# Mutating a minibinder against an ArsR/SmtB family transcription factor

Target, a metalloregulator of the ArsR/SmtB family from *Gordonibacter* sp.: MTRLRNEGMIFRASVMQKALGEPQRMRIMKILGSSGKHTHNVSDIAKLLDISQAATTKHLRILHDAGFVTRERVDSNIFYSVDQAGLREYRQVLDCGFKAQTTPCANHYHCETCPQNSTCNTNFQWDY

Starting minibinder, 64 residues: RTELEQDREFAENYREILEGGDASPERIAFIRFYSTVVLAELRAEGIDPELQRLLEEILAMLDA

Computed backbone of the complex, before any changes:
């Protein structure tokens, strides 16, 4: 059960990191992080990045599906903002993964013979 | 921070996400997975009934 939980957190962290693993998506996050609500629709972001609205929409969908941006319809416009709960989630899943990486392994990373295999949250620890 | 303190922070944040009403299906699926697994762990150990109730609330929100 703990092993299943750790694998789930690794998967979630991977999904979120892939969503941010594109320079334009990181630029979108900087733009939205510098702005208040109801500041940027797709057209505004596309102009700031000097790319098409279609490319911008694809980036925003990836960010939204991963949990990094929120959408709000105001009249005929959809505005995007940073999802603050999503950023908290991202920090939490990374902290969970890195904490496990920094804990010294009592079984010298011989995971196939480790009595704590199913509950282990330690991974790579070379220098303590 | 203890593992329980981290789990409480995750659960409180997930409740906030669900209350926002804009979570993607993938995000909802992960919240269900997390809440199910942690609740089972807490029940097996018989600990932290307040966190158990919060996770039960989250699962009920997902079933509504």
């Amino acid at each position: 059960m703990t092993r299943l939980r750790n694998e789930g957190m690794i998967f979630r962290a991977s999904v979120m990191q892939k969503a941010l693993g594109e320079p334009q998506r990181m630029r979108i996050m900087k733009i939205l992080g510098s702005s208040g609500k109801h500041t940027h629709n797709v057209s505004d972001i596309a102009k700031l990045l000097d790319i098409s609205q279609a490319a911008t929409t694809k980036h925003l969908r990836i960010l939204h599906d991963a949990g990094f941006v929120t959408r709000e319809r105001v009249d005929s416009n959809i505005f995007y903002s940073v999802d603050q709960a999503g950023l908290r989630e991202y920090r939490q899943v990374l902290d969970c993964g890195f904490k496990a990486q920094t804990t010294p392994c009592a079984n010298h990373y011989h995971c196939e013979t480790c009595p704590q295999n199913s509950t282990c949250n330690t991974n790579f620890q070379w220098d303590y | 921070r203890t593992e329980l303190e981290q789990d409480r922070e995750f659960a409180e944040n997930y409740r906030e996400i669900l209350e926002g009403g804009d979570a993607s299906p993938e995000r909802i699926a992960f919240i269900r997975f997390y809440s199910t697994v942690v609740l089972a762990e807490l029940r097996a150990e018989g600990i932290d009934p307040e966190l158990q109730r919060l996770l039960e609330e989250i699962l009920a929100m997902l079933d509504a």

The site was mostly helical. The target's Leu4, Gly8, Met9 and Val93 offered a nonpolar surface, accompanied by basic Arg5, Arg12 and Arg88 and acidic Asp83 and Glu89. The binder met these with its first two helices, while the loop between them reached the target's His64, Asp65 and Arg71. All structures and binding effects here, however plausible, were computed rather than measured.

## Trial 1

F10W, I17W and R27K were made in the starting design. In helix 1, Phe10 had packed against target Met9, Gln92 and Val93, and Ile17 against Ala85. In helix 2, Arg27 had formed salt bridges with target Asp83 and Glu89.

Predicted binding went down sharply, and no reliable pose emerged. The tryptophans may have been too bulky, or lysine unable to bridge both acids.

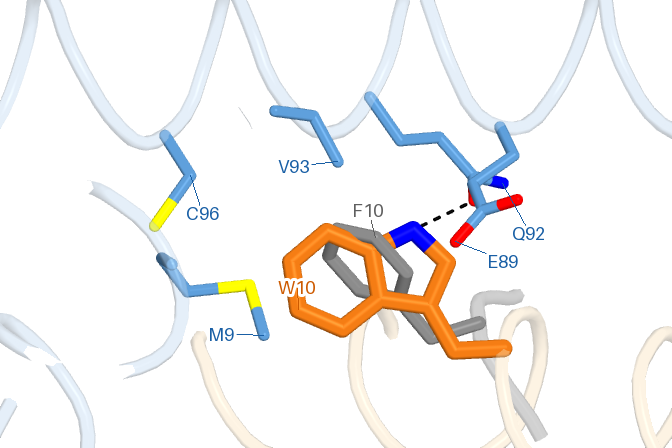
F10W near target Met9, Gln92 and Val93, with the old side chain gray, the new one orange and target residues blue. These views use one predicted model apiece and draw its polar contacts as dashes; some don't hold up in repeat predictions, and the text doesn't count them.

## Trial 2

D7Y, E16R and A40I came next. In helix 1, Asp7 and Glu16 had paired with target Arg5 and Arg88, respectively; Ala40 in helix 2 had no steady contact.

The computed verdict was severe impairment, with no dependable placement. Removing two acids that faced arginines was a likely cause.

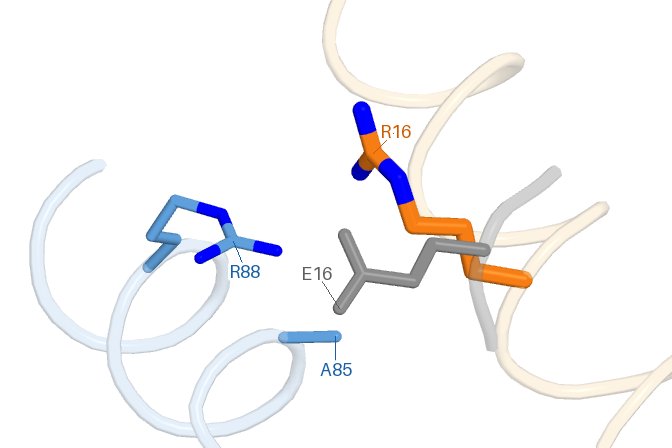
E16R beside target Ala85 and Arg88.

## Trial 3

F10D and F30D replaced two aromatic rings. Binder Phe10 had covered target Met9, Gln92 and Val93, while Phe30 in helix 2 lay against target Gly8, Met9 and Arg12.

Relative to the start, the pair made a far poorer predicted binder, without a credible pose. Burying carboxylates on this largely nonpolar patch was probably costly.

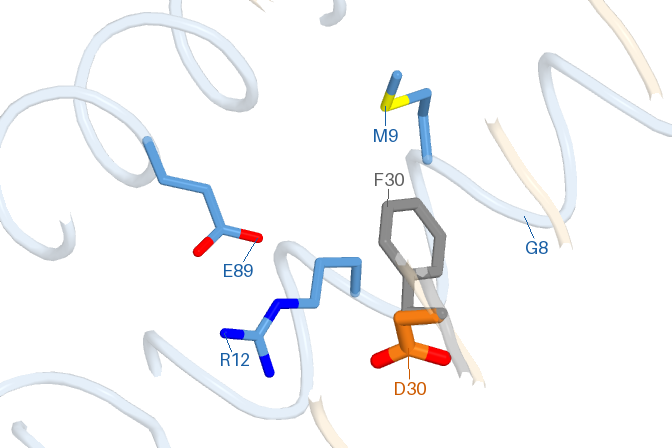
F30D laid onto the earlier pose, near target Gly8, Met9 and Arg12.

## Trial 4

F10M revisited the ring over target Met9, and D22Q changed the loop, where Asp22 had hydrogen-bonded to target His64 and formed a salt bridge with Arg71.

Together they tightened modelled binding and were carried forward. Met10 packed against target Met9 and Gln92. Gln22 gave up the salt bridge but kept hydrogen bonds to target His64 and the Arg71 backbone, and touched Thr70. Either methionine's flexibility or glutamine's reach could have improved the fit.

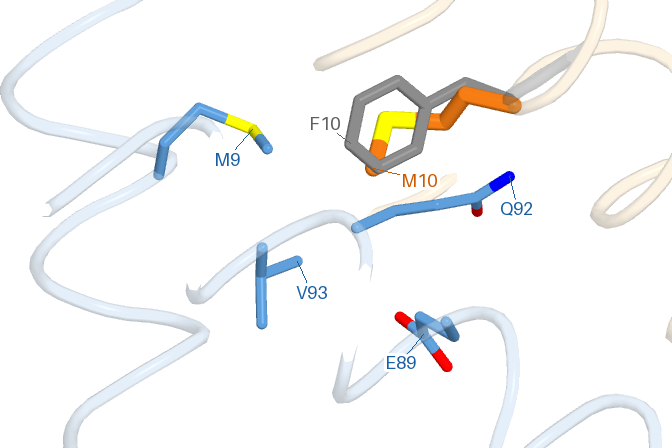
F10M among target Met9, Gln92 and Val93.

## Trial 5

E3K, F30W and V38I were combined. Glu3 in helix 1 had hydrogen-bonded to the target's Met1 backbone. In helix 2, Phe30 had covered target Gly8, Met9 and Arg12, and Val38 had touched Arg5.

Expected binding fell far below that of the best design so far. Trp30 and Ile38 kept those contacts, and Trp30 added a hydrogen bond to target Glu89. Lys3, however, sat close to target Arg5, so repulsion may have contributed.

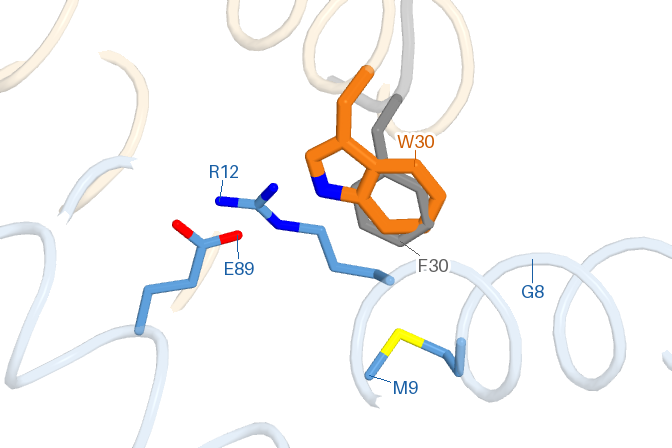
F30W with target Gly8, Met9, Arg12 and Glu89.

## Trial 6

E9N and Y14D altered helix 1. Glu9 had only grazed target Gln92, whereas Tyr14 had packed against target Glu89 and hydrogen-bonded to it.

With both introduced, the prediction was a large impairment. Asn9 remained marginal and Asp14 held no steady contact. Placing an acid near the target's Glu89 was plausibly unfavorable, though this mutation was not tested alone.

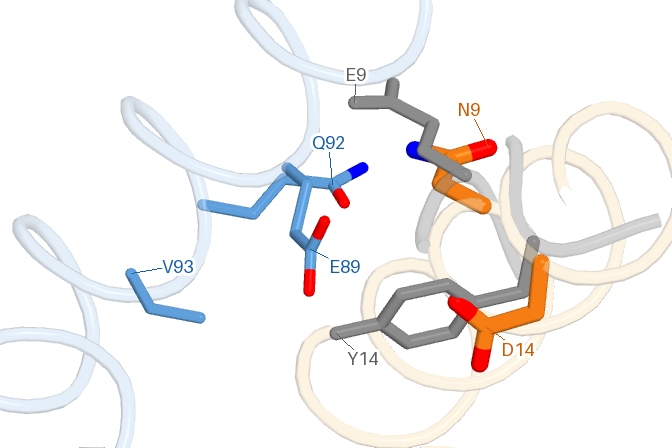
Y14D and E9N near target Glu89 and Gln92.

## Trial 7

Y34D was made alone. Tyr34, in helix 2, had only brushed target Arg5 and Met9.

The mutation made a better predicted binder and was kept. Asp34 formed a salt bridge with target Arg5, suggesting that a complementary charge was worth more than a loosely placed ring. Elsewhere, binder Met10 reached target Cys96 and Phe30 reached target Val93, while Tyr14 let go of target Glu89.

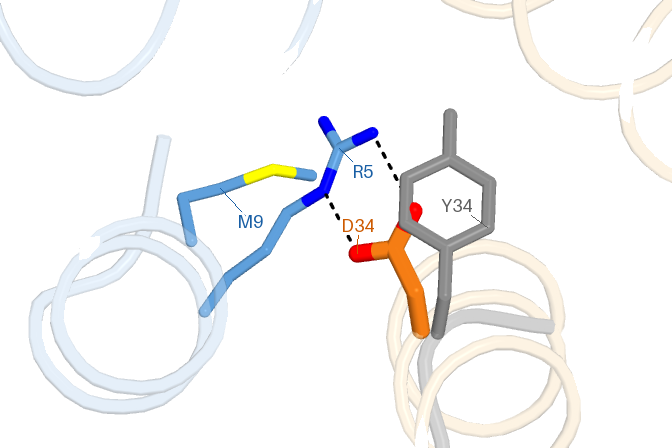
Y34D beside target Arg5 and Met9.

## Trial 8

E3D, N13Y and F33W followed. In helix 1, Glu3 had grazed target Met1, and Asn13 had hydrogen-bonded to target Arg88 and the Ala85 backbone. Phe33 in helix 2 had rested on target Leu4 and Gly8.

Engineered into the best design so far, the trio greatly loosened predicted binding and left the pose uncertain. The larger rings may have crowded closely fitted positions.

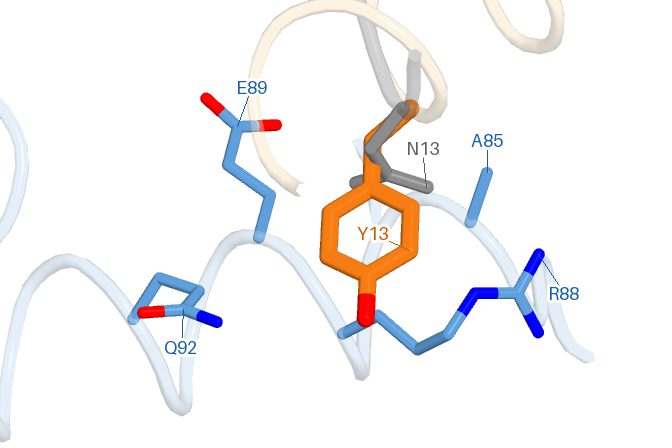
N13Y near target Ala85 and Arg88.

## Trial 9

I17N and Q22W were paired. Binder Ile17 had contacted target Ala85 and Glu89, and Gln22 had linked the loop to target His64, Thr70 and Arg71.

Computed binding dropped steeply, with no trustworthy pose. Lost nonpolar packing at position 17 or lost hydrogen bonds at position 22 could have been responsible.

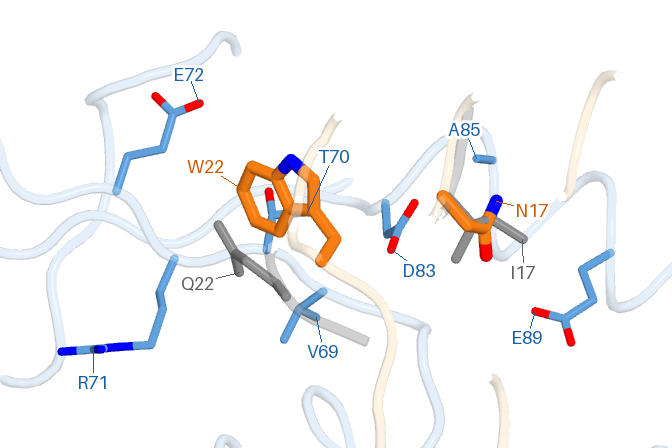
Q22W and I17N laid onto the earlier pose, with target Thr70, Arg71, Ala85 and Glu89.

## Trial 10

N13E replaced the binder amide that had hydrogen-bonded to target Arg88 and the Ala85 backbone.

The modelled verdict was heavy impairment, and the binder could not be placed reliably. Glutamate might have paired with the arginine, but its side chain cannot donate a hydrogen bond to a backbone carbonyl, and target Glu89 may have repelled it.

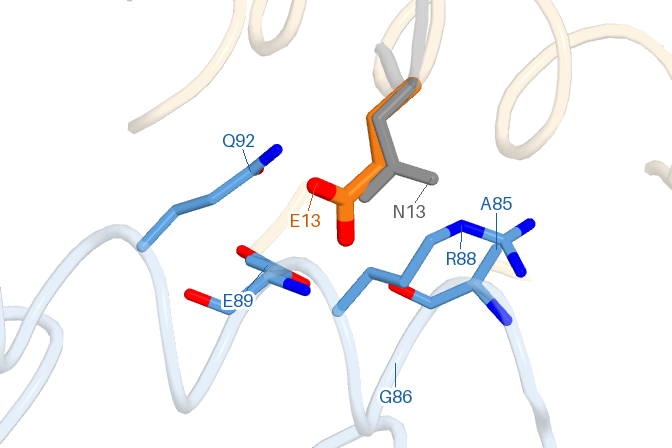
N13E laid onto the earlier pose, near target Ala85, Arg88 and Glu89.

## Trial 11

I28R, V37H and V38L all lay in helix 2. Ile28 had made no steady contact, and both valines had leaned on target Arg5.

The set made a better predicted binder and was carried forward. His37 spanned target Leu4 and Arg5, Leu38 stayed against that arginine, and binder Glu41 gained a salt bridge to it. Arg28 found no steady partner. Fuller enclosure of target Arg5 may have helped, although no mutation was isolated.

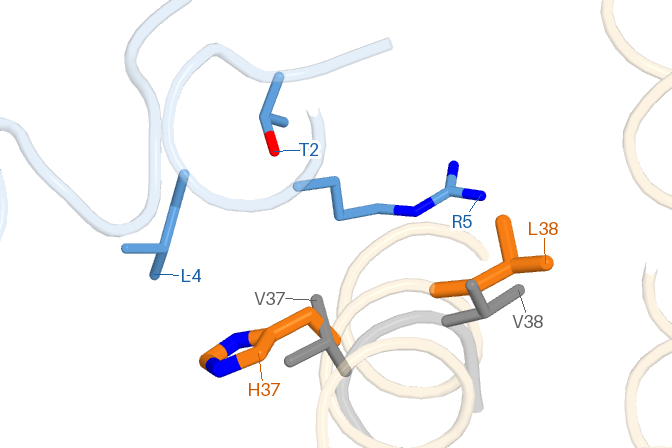
V37H and V38L with target Thr2, Leu4 and Arg5.

## Trial 12

E26F changed a helix 2 glutamate that had formed a salt bridge with target Arg12 and touched Val15.

The mutation loosened expected binding drastically, leaving no convincing pose. The acid had probably offset the positive charge where binder Arg27 approached target Arg12, which phenylalanine could not do.

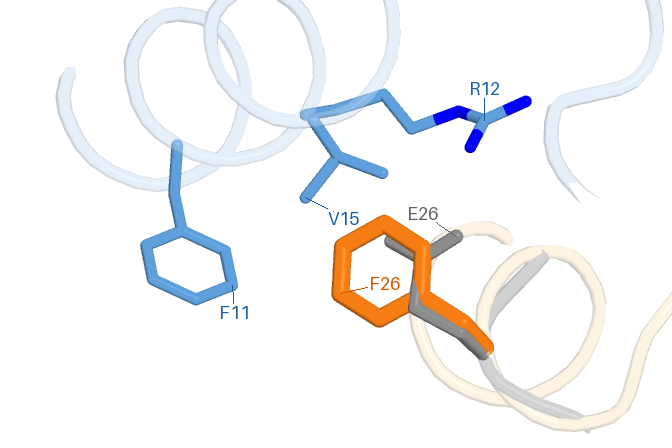
E26F laid onto the earlier pose, beside target Phe11, Arg12 and Val15.

## Trial 13

E3M, F33N and D34E were combined. Binder Glu3 had bonded to the target's Met1 backbone, Phe33 had covered target Leu4 and Gly8, and Asp34 had paired with target Arg5.

Predicted binding went far down. Glu34 kept the salt bridge and Met3 touched target Met1 and Asn121, but Asn33 scarcely reached target Leu4. Losing the ring at position 33 seemed the likeliest cause.

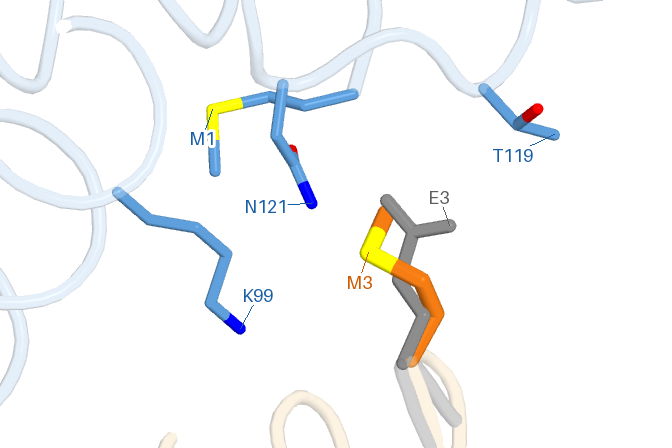
E3M near target Met1 and Asn121.

## Trial 14

E3F, E9Q and R27M removed three charges. Binder Glu3 had bonded to target Met1, Glu9 had skimmed target Gln92, and Arg27 had bridged target Asp83 and Glu89.

The computed verdict was major impairment. The binder took a different pose, with Met27 against target Asp44, Lys47 and Leu48, and neither Phe3 nor Gln9 in steady contact. Arg27's salt bridges may have anchored the original orientation.

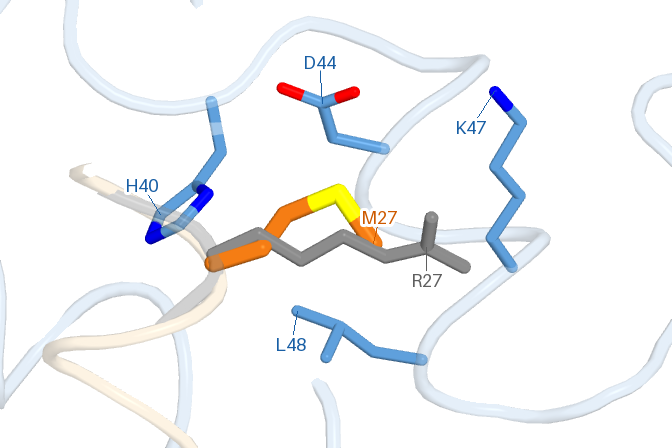
R27M, with the old binder laid onto the new pose, near target Asp44, Lys47 and Leu48.

## Trial 15

D34F exchanged the binder aspartate paired with target Arg5 for a nonpolar ring.

Relative to the best design so far, it made a poorer predicted binder. Phe34 settled on target Met9 and binder Tyr14 regained target Glu89. These gains apparently did not repay the lost salt bridges, from position 34 to target Arg5 and from Glu26 to target Arg12.

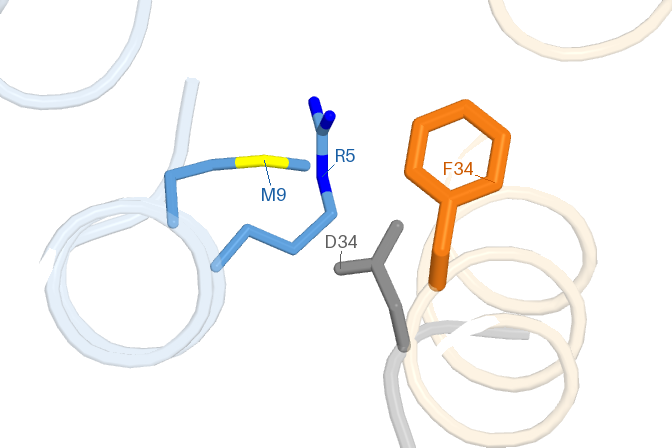
D34F beside target Arg5 and Met9.

## Trial 16

D34Y restored the starting tyrosine in place of the same aspartate facing target Arg5.

The reversion greatly loosened modelled binding. Tyr34 also lay against target Met9 without a salt bridge, again suggesting a preference for an acid here. The contacts did not clearly explain why tyrosine fared worse than phenylalanine.

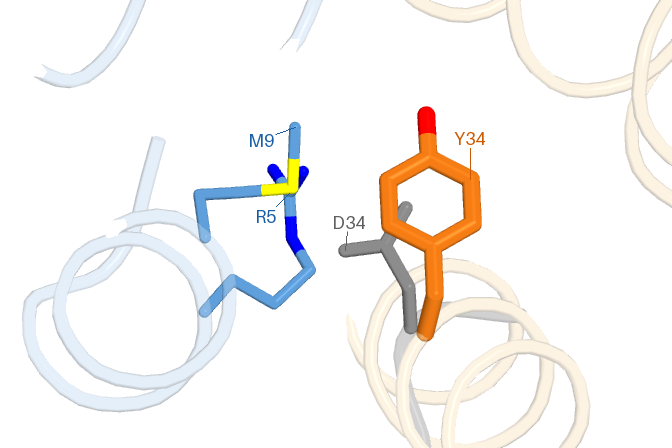
D34Y beside target Arg5 and Met9.

## The final design

The best design overall came from trial 11. It carried F10M, D22Q, I28R, Y34D, V37H and V38L, and was predicted to bind far better than the start, with a confidently modelled interface.

Final sequence: RTELEQDREMAENYREILEGGQASPERRAFIRFDSTHLLAELRAEGIDPELQRLLEEILAMLDA

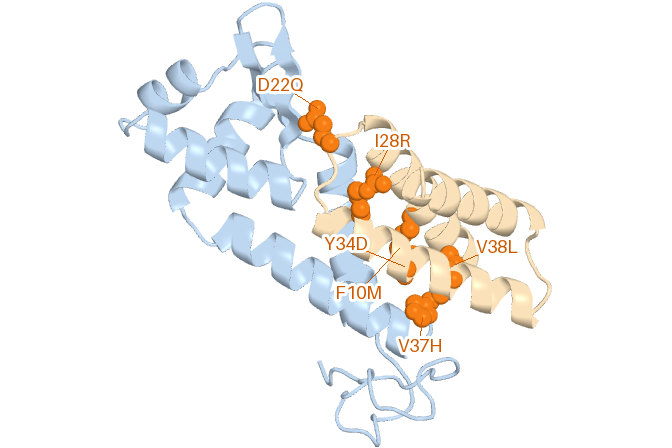
The final complex, with the target pale blue, the binder pale orange and side chains that differ from the start as orange spheres.

## What this target wants from a binder

The predictions favored surrounding target Arg5 with acids and packing partners: binder Asp7, Asp34 and Glu41, alongside His37 and Leu38. Aspartate at position 34 had the clearest support from single mutations. Binder Glu26 and Glu16 similarly met target Arg12 and Arg88, while Arg27 paired with target Asp83 and Glu89.

Over the target's Leu4, Gly8 and Met9, the favored designs kept nonpolar Met10, Phe30 and Phe33. They also used neutral amides for backbone hydrogen bonds, from binder Asn13 to target Ala85 and from Gln22 to target Arg71.

The predictions argued directly against glutamate at binder position 13, phenylalanine at 26, and phenylalanine or tyrosine at 34. Less certainly, because the mutations came in groups, they disfavored tryptophans at the interface, new positive charges facing the target's arginines, small polar residues on the nonpolar patch, and replacement of binder Arg27.